The target is a type II toxin-antitoxin system RelE/ParE family toxin from Embleya.

Target sequence (residues named without a prefix): MARYRVQFTDSAENNIAKLPATRQRQIKSAADSALGSDPYGNGSSSVRGNRDRRDVTLANAILTYEVSPNVVVVTVVQVVAPFG

Starting antibody Fv (heavy chain H:, light chain L:, each numbered sequentially): VH: EVQLVESGGGLVQPGGSLRLSCAASGFTLSSSVMNWVRQAPGKGLEWVGEINNILGVITTHYAESVKGRFTISRDDSKNSLYLQMNSLKTEDTAVYYCARRTLTIINGQFRASTFDPWGQGTTVTVSS VL: DIVMTQTPLSLSVTPGQPASISCKSSQSYESDIFERFINWVLQKPGQSPQRLIYELSKRASGVPDRFSGSGSGTDFTLKISRVEAEDVGVYYCMQTLQGTTFGQGTKLEIK

Predicted complex (target, then binder):
Amino acid sequence: MARYRVQFTDSAENNIAKLPATRQRQIKSAADSALGSDPYGNGSSSVRGNRDRRDVTLANAILTYEVSPNVVVVTVVQVVAPFG
Amino acid sequence: EVQLVESGGGLVQPGGSLRLSCAASGFTLSSSVMNWVRQAPGKGLEWVGEINNILGVITTHYAESVKGRFTISRDDSKNSLYLQMNSLKTEDTAVYYCARRTLTIINGQFRASTFDPWGQGTTVTVSS
Amino acid sequence: DIVMTQTPLSLSVTPGQPASISCKSSQSYESDIFERFINWVLQKPGQSPQRLIYELSKRASGVPDRFSGSGSGTDFTLKISRVEAEDVGVYYCMQTLQGTTFGQGTKLEIK
Repeated sequence: MARYRVQFTDSAENNIAKLPATRQRQIKSAADSALGSDPYGNGSSSVRGNRDRRDVTLANAILTYEVSPNVVVVTVVQVVAPFG
Repeated sequence: EVQLVESGGGLVQPGGSLRLSCAASGFTLSSSVMNWVRQAPGKGLEWVGEINNILGVITTHYAESVKGRFTISRDDSKNSLYLQMNSLKTEDTAVYYCARRTLTIINGQFRASTFDPWGQGTTVTVSS
Repeated sequence: DIVMTQTPLSLSVTPGQPASISCKSSQSYESDIFERFINWVLQKPGQSPQRLIYELSKRASGVPDRFSGSGSGTDFTLKISRVEAEDVGVYYCMQTLQGTTFGQGTKLEIK
């Protein structure tokens, strides 16, 4: 299985851009590493029974993302950092 | 025993400044998310702001009503939290509470995100 | 900013009867993660606020089991199955996911 390409929607990028630069790097690095390697792992949960729409906590942030296995892409659609 | 004790309240004129203190005991303040919450006479609770340390990054956040006028800081050597209030308005009249936001992460998930403990409060009156 | 709207703002209840307080958020999330950041706080007369319910439905230590929290999406509810005299005070819902905001408060009185 090839490594997943991790991308962010404009909305998710906007969520991240509000954070300090160090936090932005921490979140993007964690997403690339964890979701790129295993988008169904990392303690992630399905959203309302949809296996390919998931939530995960990485780098003290909550990421909501969609998995497109046919094209081997993960798309992060929302990032929430409750503590910055 | 975990405790928070606020001090520094008083009477101040509009446009003036005041600094509130919150002394913590029974836990290390710098490893916690700390908050200020206020309550105007006869009114409900209003969040003022927070200071935290997440993965080595210190951040503060403020309610829109106080942004640019209030500053939250801490002094780790005194285990104390501060609220610097500038350009005070009569609408800032309230009892000011400090509170610890408890956080636990279990199995990679946020748990127990709540305010505990709360201090007893200190009263700020902004009046001509 | 997320606005939390409580109804009713005042509630007068005969002892032994149930009570229900509604809290609605101005923002919705497509998962149950937001629900974990829904809390209820009680302020008894003359006292500082104290935690009551956290993570949507978990009771704080010492809170009787007649208190329960529930909800999903934008709609959250605190229920008291049988109100007692000691339950008087002001109940606030709050969210801690994006900043912190409180509802307006619901004053509970005994009829």

All structures and changes in binding are computed predictions, and none has been confirmed by measurement.

The first variant has leucine in place of H:Ile105, a CDR-H3 residue that grazes the target's Asn60. Predicted affinity is flat, and the starting design remains the running best. Leucine makes the same marginal contact, so the branching of this side chain probably matters little.

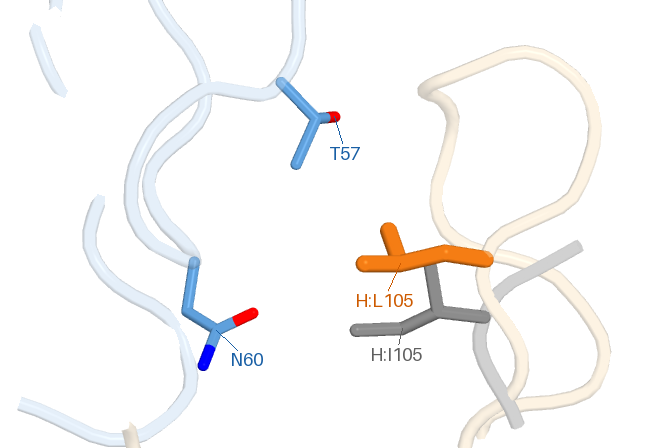
Leucine (orange) in place of H:Ile105 (gray), with target residues Thr57 and Asn60 in blue. Only one of the repeated predictions is pictured each time, with dashes for its possible hydrogen bonds; the text counts only contacts that most of the models share.

Consider phenylalanine in place of L:Thr96, which only just reaches Pro82 from CDR-L3. It is not predicted to change binding and is set aside. The ring rests on Phe83, but contacts with Asp55, Asn60 and Gln78 are lost elsewhere, perhaps offsetting the gain.

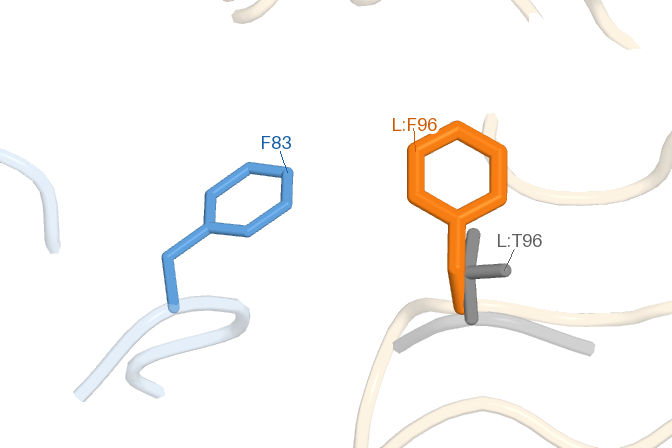
Phenylalanine in place of L:Thr96, with Phe83.

Asparagine in place of H:Leu55 alters a CDR-H2 residue that lies against Gln26, Ala59 and Asn60, its backbone hydrogen-bonded to Gln26. In prediction, the variant looks neither better nor worse than the running best, which stands. Asparagine merely brushes Gln26 and Asn60, suggesting that the leucine contacts contribute little.

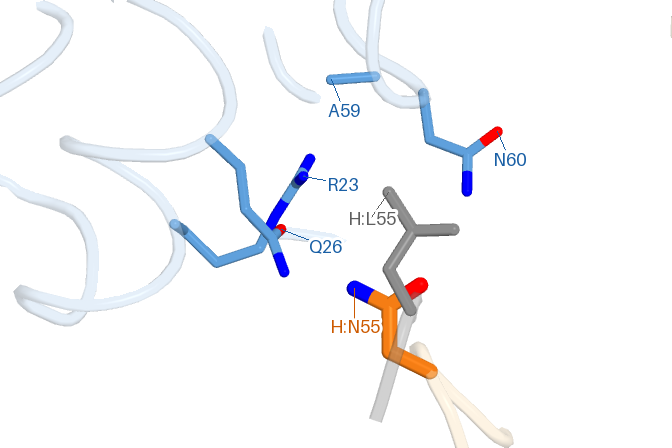
Asparagine in place of H:Leu55, with Gln26, Ala59 and Asn60.

Valine in place of L:Gln98 shortens a CDR-L3 side chain resting on Val80. In terms of predicted binding, this is neither a gain nor a loss, and it is not kept. Valine scarcely reaches Val80, so close packing from this position appears dispensable.

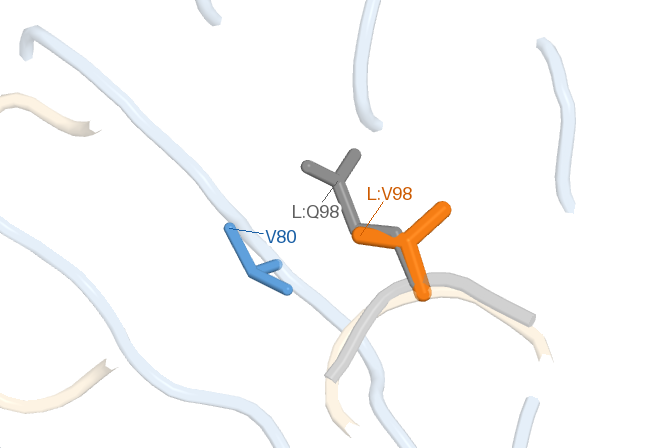
Valine in place of L:Gln98, with Val80.

Tyrosine in place of L:Glu30 changes a CDR-L1 residue in faint contact with Val47, Arg48 and Arg53. Predicted affinity rises, and the variant becomes the running best. Tyrosine packs against Arg53, Val77 and Gln78, and its backbone hydrogen-bonds to Gln78. The broad ring probably covers this strand surface better than a carboxylate can. Elsewhere, H:Gln109 gains hydrogen bonds to the target backbone.

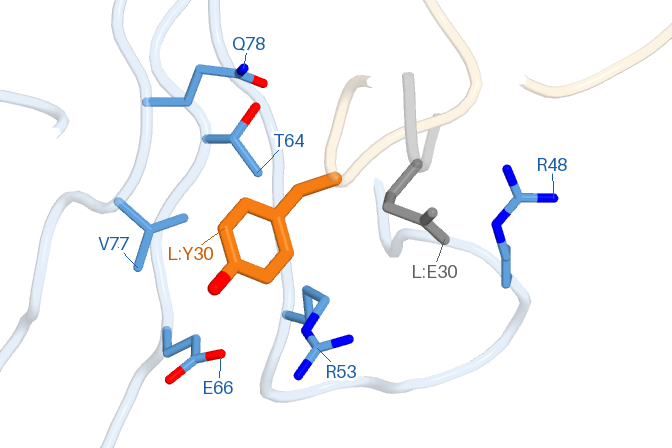
Tyrosine in place of L:Glu30, with Arg53, Val77 and Gln78.

Take next tyrosine in place of H:Gly108, which skims Thr57 from CDR-H3. It is predicted to hurt binding severely and is discarded. Tyrosine meets Asn42 and Gly43 and forms a backbone hydrogen bond to Thr57, while H:Arg111 loses its bond to Ser45. These contacts do not explain so large a loss; the loop may need glycine's conformational freedom.

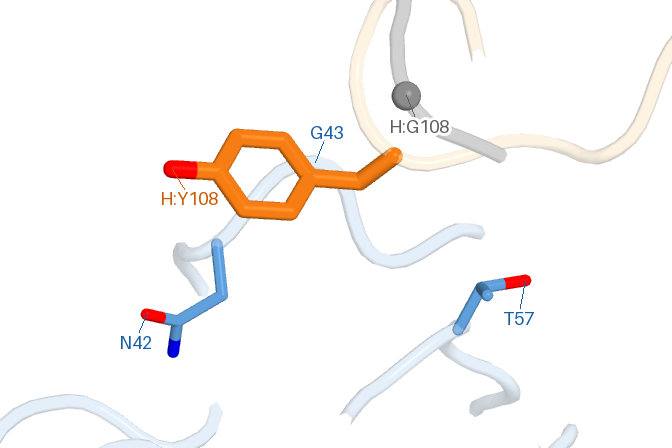
Tyrosine in place of H:Gly108, with Asn42, Gly43 and Thr57.

Another variant combines leucine in place of H:Arg101, alanine in place of H:Phe110 and proline in place of L:Tyr29. The arginine contacts Phe83, the tyrosine contacts Gln78 and Val80, and the phenylalanine sits among Thr57, Asn60, Ile62, Pro82 and Phe83. As modelled, this looks like a far worse binder and is dropped. No reliable bound arrangement emerges. Losing two aromatic rings is a plausible cause, although no substitution can be blamed individually.

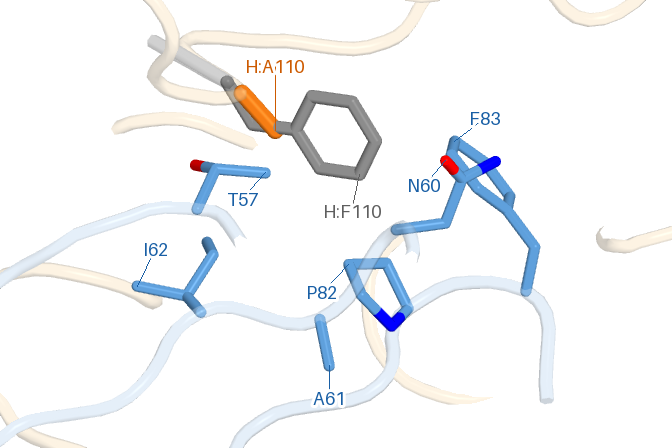
Alanine in place of H:Phe110, with Thr57, Ile62, Pro82 and Phe83.

Threonine in place of H:Ile54 comes with glutamate in place of H:Arg111 and tyrosine in place of L:Ser31. The original residues respectively lie against Asn60 and Phe83, hydrogen-bond to Ser45, and rest on Val47. For predicted binding this is a step backward, and the running best stands. Threonine bonds to the backbone of Phe83 and Gly84, but glutamate has no stable contact and tyrosine only grazes Arg48. The losses at Ser45 and Val47 may outweigh the new bonds.

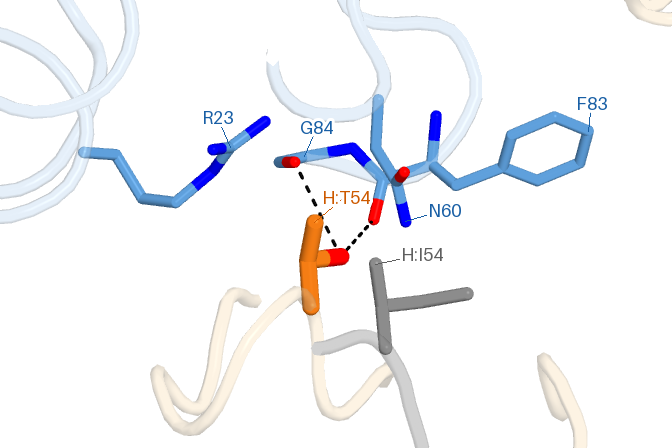
Threonine in place of H:Ile54, with Arg23, Asn60, Phe83 and Gly84.

Alanine in place of H:Val33 trims a CDR-H1 side chain that contacts Phe83. Predicted affinity stays level, and valine is retained. Alanine still reaches Phe83, as H:Asn52 now does, so a methyl group seems sufficient.

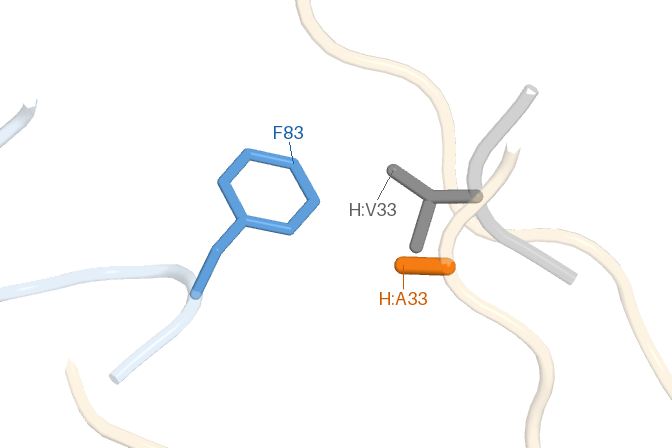
Alanine in place of H:Val33, with Phe83.

Now consider tyrosine in place of H:Leu55, threonine in place of H:Gln109 and tyrosine in place of L:Gln98. By now H:Leu55 only skims the target, and L:Gln98 rests on Val80. H:Gln109 lies against Gly43 and Thr57 and hydrogen-bonds to the backbone of Asn42 and Thr57. The combination is expected to hurt binding and is rejected. H:Tyr55 gains packing and bonds to Arg23 and Gly84, and L:Tyr98 keeps Val80. The shorter threonine, however, loses both of glutamine's bonds, which may be the main cost.

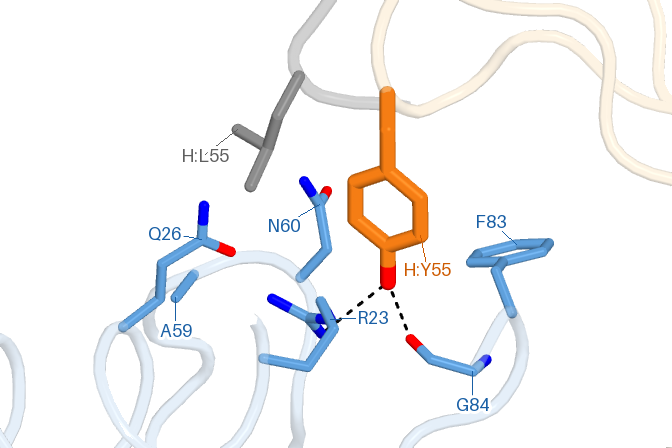
Tyrosine in place of H:Leu55, with Arg23, Asn60, Phe83 and Gly84.

Aspartate in place of H:Phe110 replaces the ring lying among Thr57, Asn60, Ile62, Pro82 and Phe83. The variant looks like a much weaker binder in prediction and is not kept. Aspartate retains only the packing and backbone hydrogen bond at Thr57. A short, charged group is probably ill suited to this largely nonpolar patch.

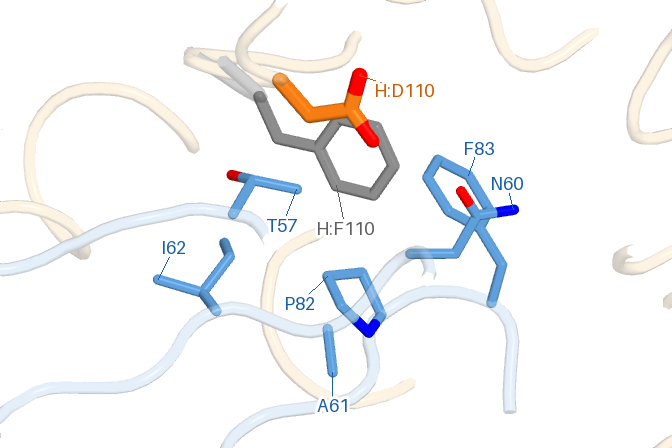
Aspartate in place of H:Phe110, with Thr57, Ile62, Pro82 and Phe83.

Glycine in place of H:Asn52, which grazes Phe83, is joined by leucine in place of H:Phe110, on that same patch, and aspartate in place of L:Tyr30, which covers Arg53, Val77 and Gln78. In terms of computed binding, the set is neither a gain nor a loss, and the running best stands. Glycine makes no steady contact. Leucine and aspartate keep their backbone hydrogen bonds but lose the rings' packing. Aspartate adds a salt bridge to Arg53 that may compensate, though the effects cannot be separated.

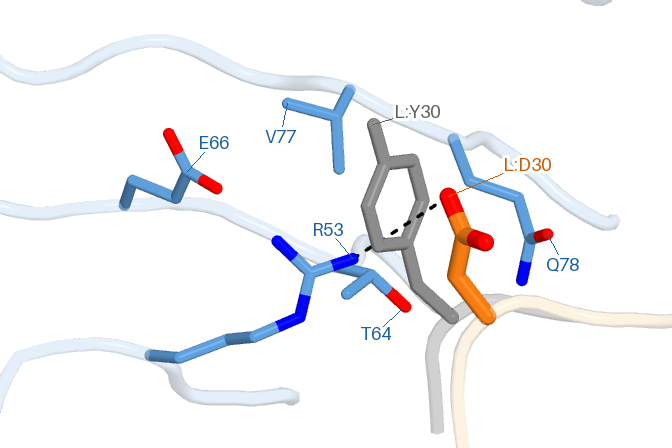
Aspartate in place of L:Tyr30, with Arg53, Val77 and Gln78.

Aspartate in place of H:Glu50 removes one methylene from a CDR-H2 residue at the fringe of Pro82 and Phe83. Predicted affinity falls sharply, so glutamate stays. Aspartate has no lasting target contact, and H:Gln109 loses its bonds to Asn42 and Thr57. The longer side chain may therefore act indirectly, by supporting the position of CDR-H3.

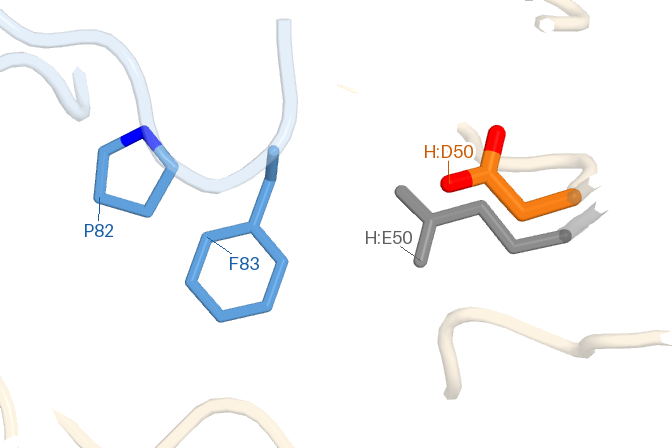
Aspartate in place of H:Glu50, with Pro82 and Phe83.

Next come alanine in place of H:Val33, glutamate in place of H:Arg101 and leucine in place of H:Phe110, all at positions contacting Phe83. Together they are predicted to hurt binding and are discarded. Alanine and glutamate still touch Phe83, whereas leucine keeps Thr57, Ile62 and Pro82 but loses Asn60 and Phe83. H:Gln109 again loses its bonds. Since the alanine and leucine each appear in earlier neutral variants, the charge reversal is a reasonable but unproven suspect.

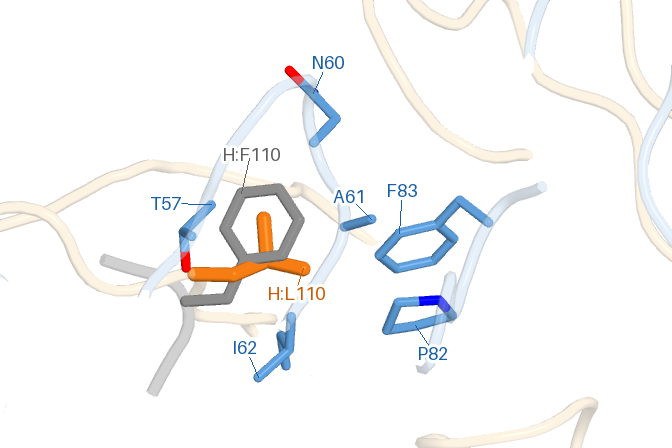
Leucine in place of H:Phe110, with Thr57, Ile62, Pro82 and Phe83.

Leucine in place of L:Phe34 alters a CDR-L1 residue with no persistent target contact. As modelled, the variant looks like a better binder, and it becomes the running best. Leucine makes no steady contact either, but its neighbour L:Ile33 now reaches Val80. The smaller side chain may let the loop settle more favorably.

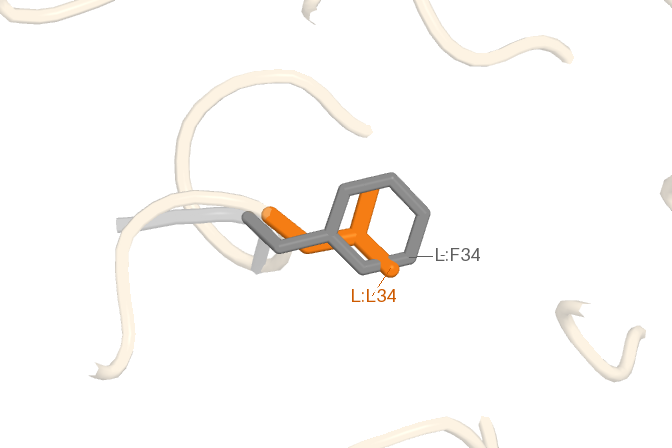
Leucine in place of L:Phe34, with no target residue near enough to be drawn.

Glutamate in place of L:Tyr30 restores the starting residue where the ring now lies on Val77 and Gln78. For predicted binding this is a large step backward, and tyrosine stays. Glutamate forms a salt bridge with Arg53 and still contacts Gln78, but loses Val77, while L:Tyr29 loses Gln78 and Val80. Weakened packing along the loop is a likely cause. Charge alone is a doubtful explanation, because aspartate is tolerated here in an earlier combination.

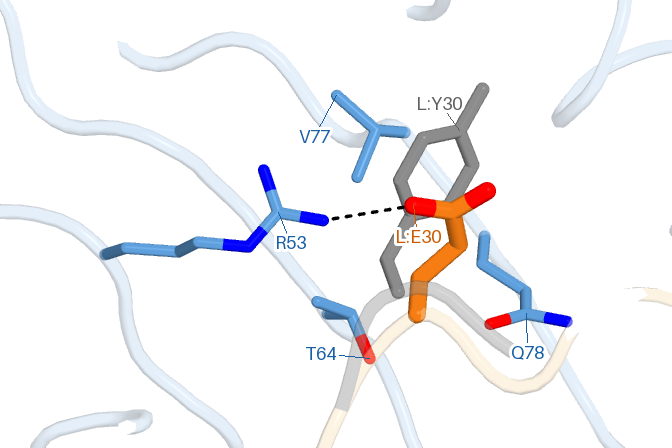
Glutamate in place of L:Tyr30, with Arg53, Val77 and Gln78.

Leucine in place of H:Gln109 exchanges the amide that bonds to the backbone of Asn42 and Thr57 for a hydrocarbon. Predicted affinity drops steeply, and glutamine is retained. Leucine lies against Val56 and Thr57, but its side chain cannot hydrogen-bond, and packing apparently does not replace that polar bridge.

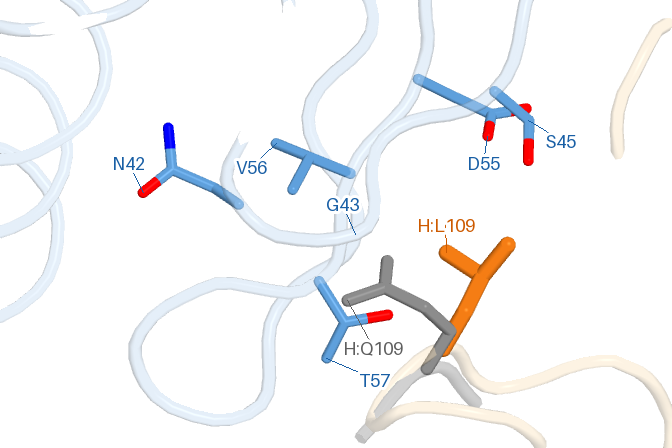
Leucine in place of H:Gln109, with Asn42, Gly43, Val56 and Thr57.

Consider glutamate in place of H:Leu55, proline in place of H:Leu103 and glycine in place of H:Ala112. The leucines contact Asn60 and Phe83 respectively, while the alanine has no steady partner on the target. The set is predicted to help binding and becomes the running best. Glutamate only brushes Gln26, proline keeps Phe83, and glycine makes no stable contact. Nearby, H:Asn52 bonds to the backbone of Phe83, H:Ser113 packs against that residue, and H:Ile54 moves from Asn60 and Phe83 to Gly84. Proline and glycine may reshape CDR-H3 around the target's C-terminus, but the credit belongs to the set as a whole.

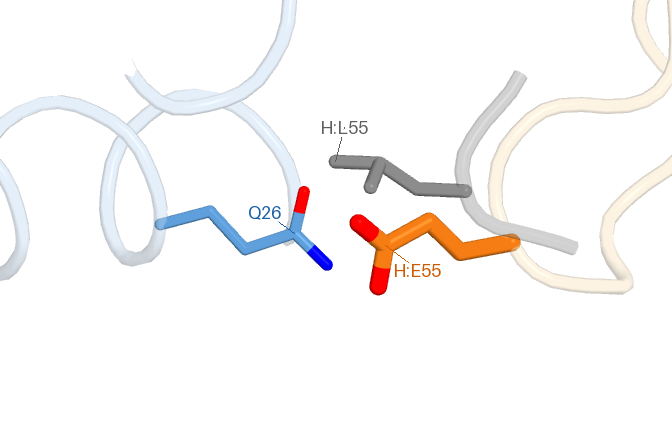
Glutamate in place of H:Leu55, with Gln26, the old binder being laid onto the new pose.

This variant is the overall best, and is predicted to bind far better than the starting design. It carries L:Tyr30, L:Leu34, H:Glu55, H:Pro103 and H:Gly112.

Final sequence: VH: EVQLVESGGGLVQPGGSLRLSCAASGFTLSSSVMNWVRQAPGKGLEWVGEINNIEGVITTHYAESVKGRFTISRDDSKNSLYLQMNSLKTEDTAVYYCARRTPTIINGQFRGSTFDPWGQGTTVTVSS VL: DIVMTQTPLSLSVTPGQPASISCKSSQSYYSDILERFINWVLQKPGQSPQRLIYELSKRASGVPDRFSGSGSGTDFTLKISRVEAEDVGVYYCMQTLQGTTFGQGTKLEIK

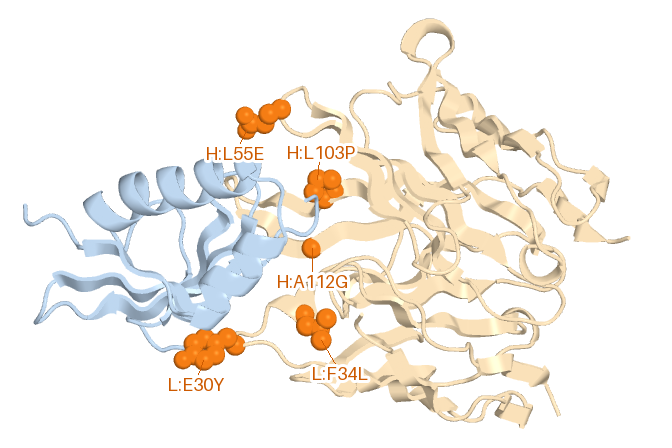
The final complex, with the target pale blue, the binder pale orange and side chains that differ from the start as orange spheres.

The predictions favor a binder that surrounds the target's Pro82 and Phe83 while covering the neighbouring strands. In CDR-H3 they favor a large hydrophobic residue at H:110, where phenylalanine packs most fully, and glutamine at H:109 to bridge the backbone of Asn42 and Thr57. H:Val33, H:Arg101 and H:Pro103 help enclose Phe83. In CDR-L1 they favor tyrosine at L:30 against Val77 and Gln78, with L:Tyr29 and L:Ile33 covering Val80. Residues with little direct contact also matter, with glutamate preferred at H:50, glycine at H:108 and leucine at L:34, whereas H:55, H:105 and L:98 allow some variation.

The predictions disfavor aspartate at H:110, leucine at H:109, a bulky ring at H:108, a shorter acid at H:50, glutamate at L:30 and, less certainly, replacing H:Arg101. Added contacts alone are a poor guide, since several variants gain them while losing predicted affinity.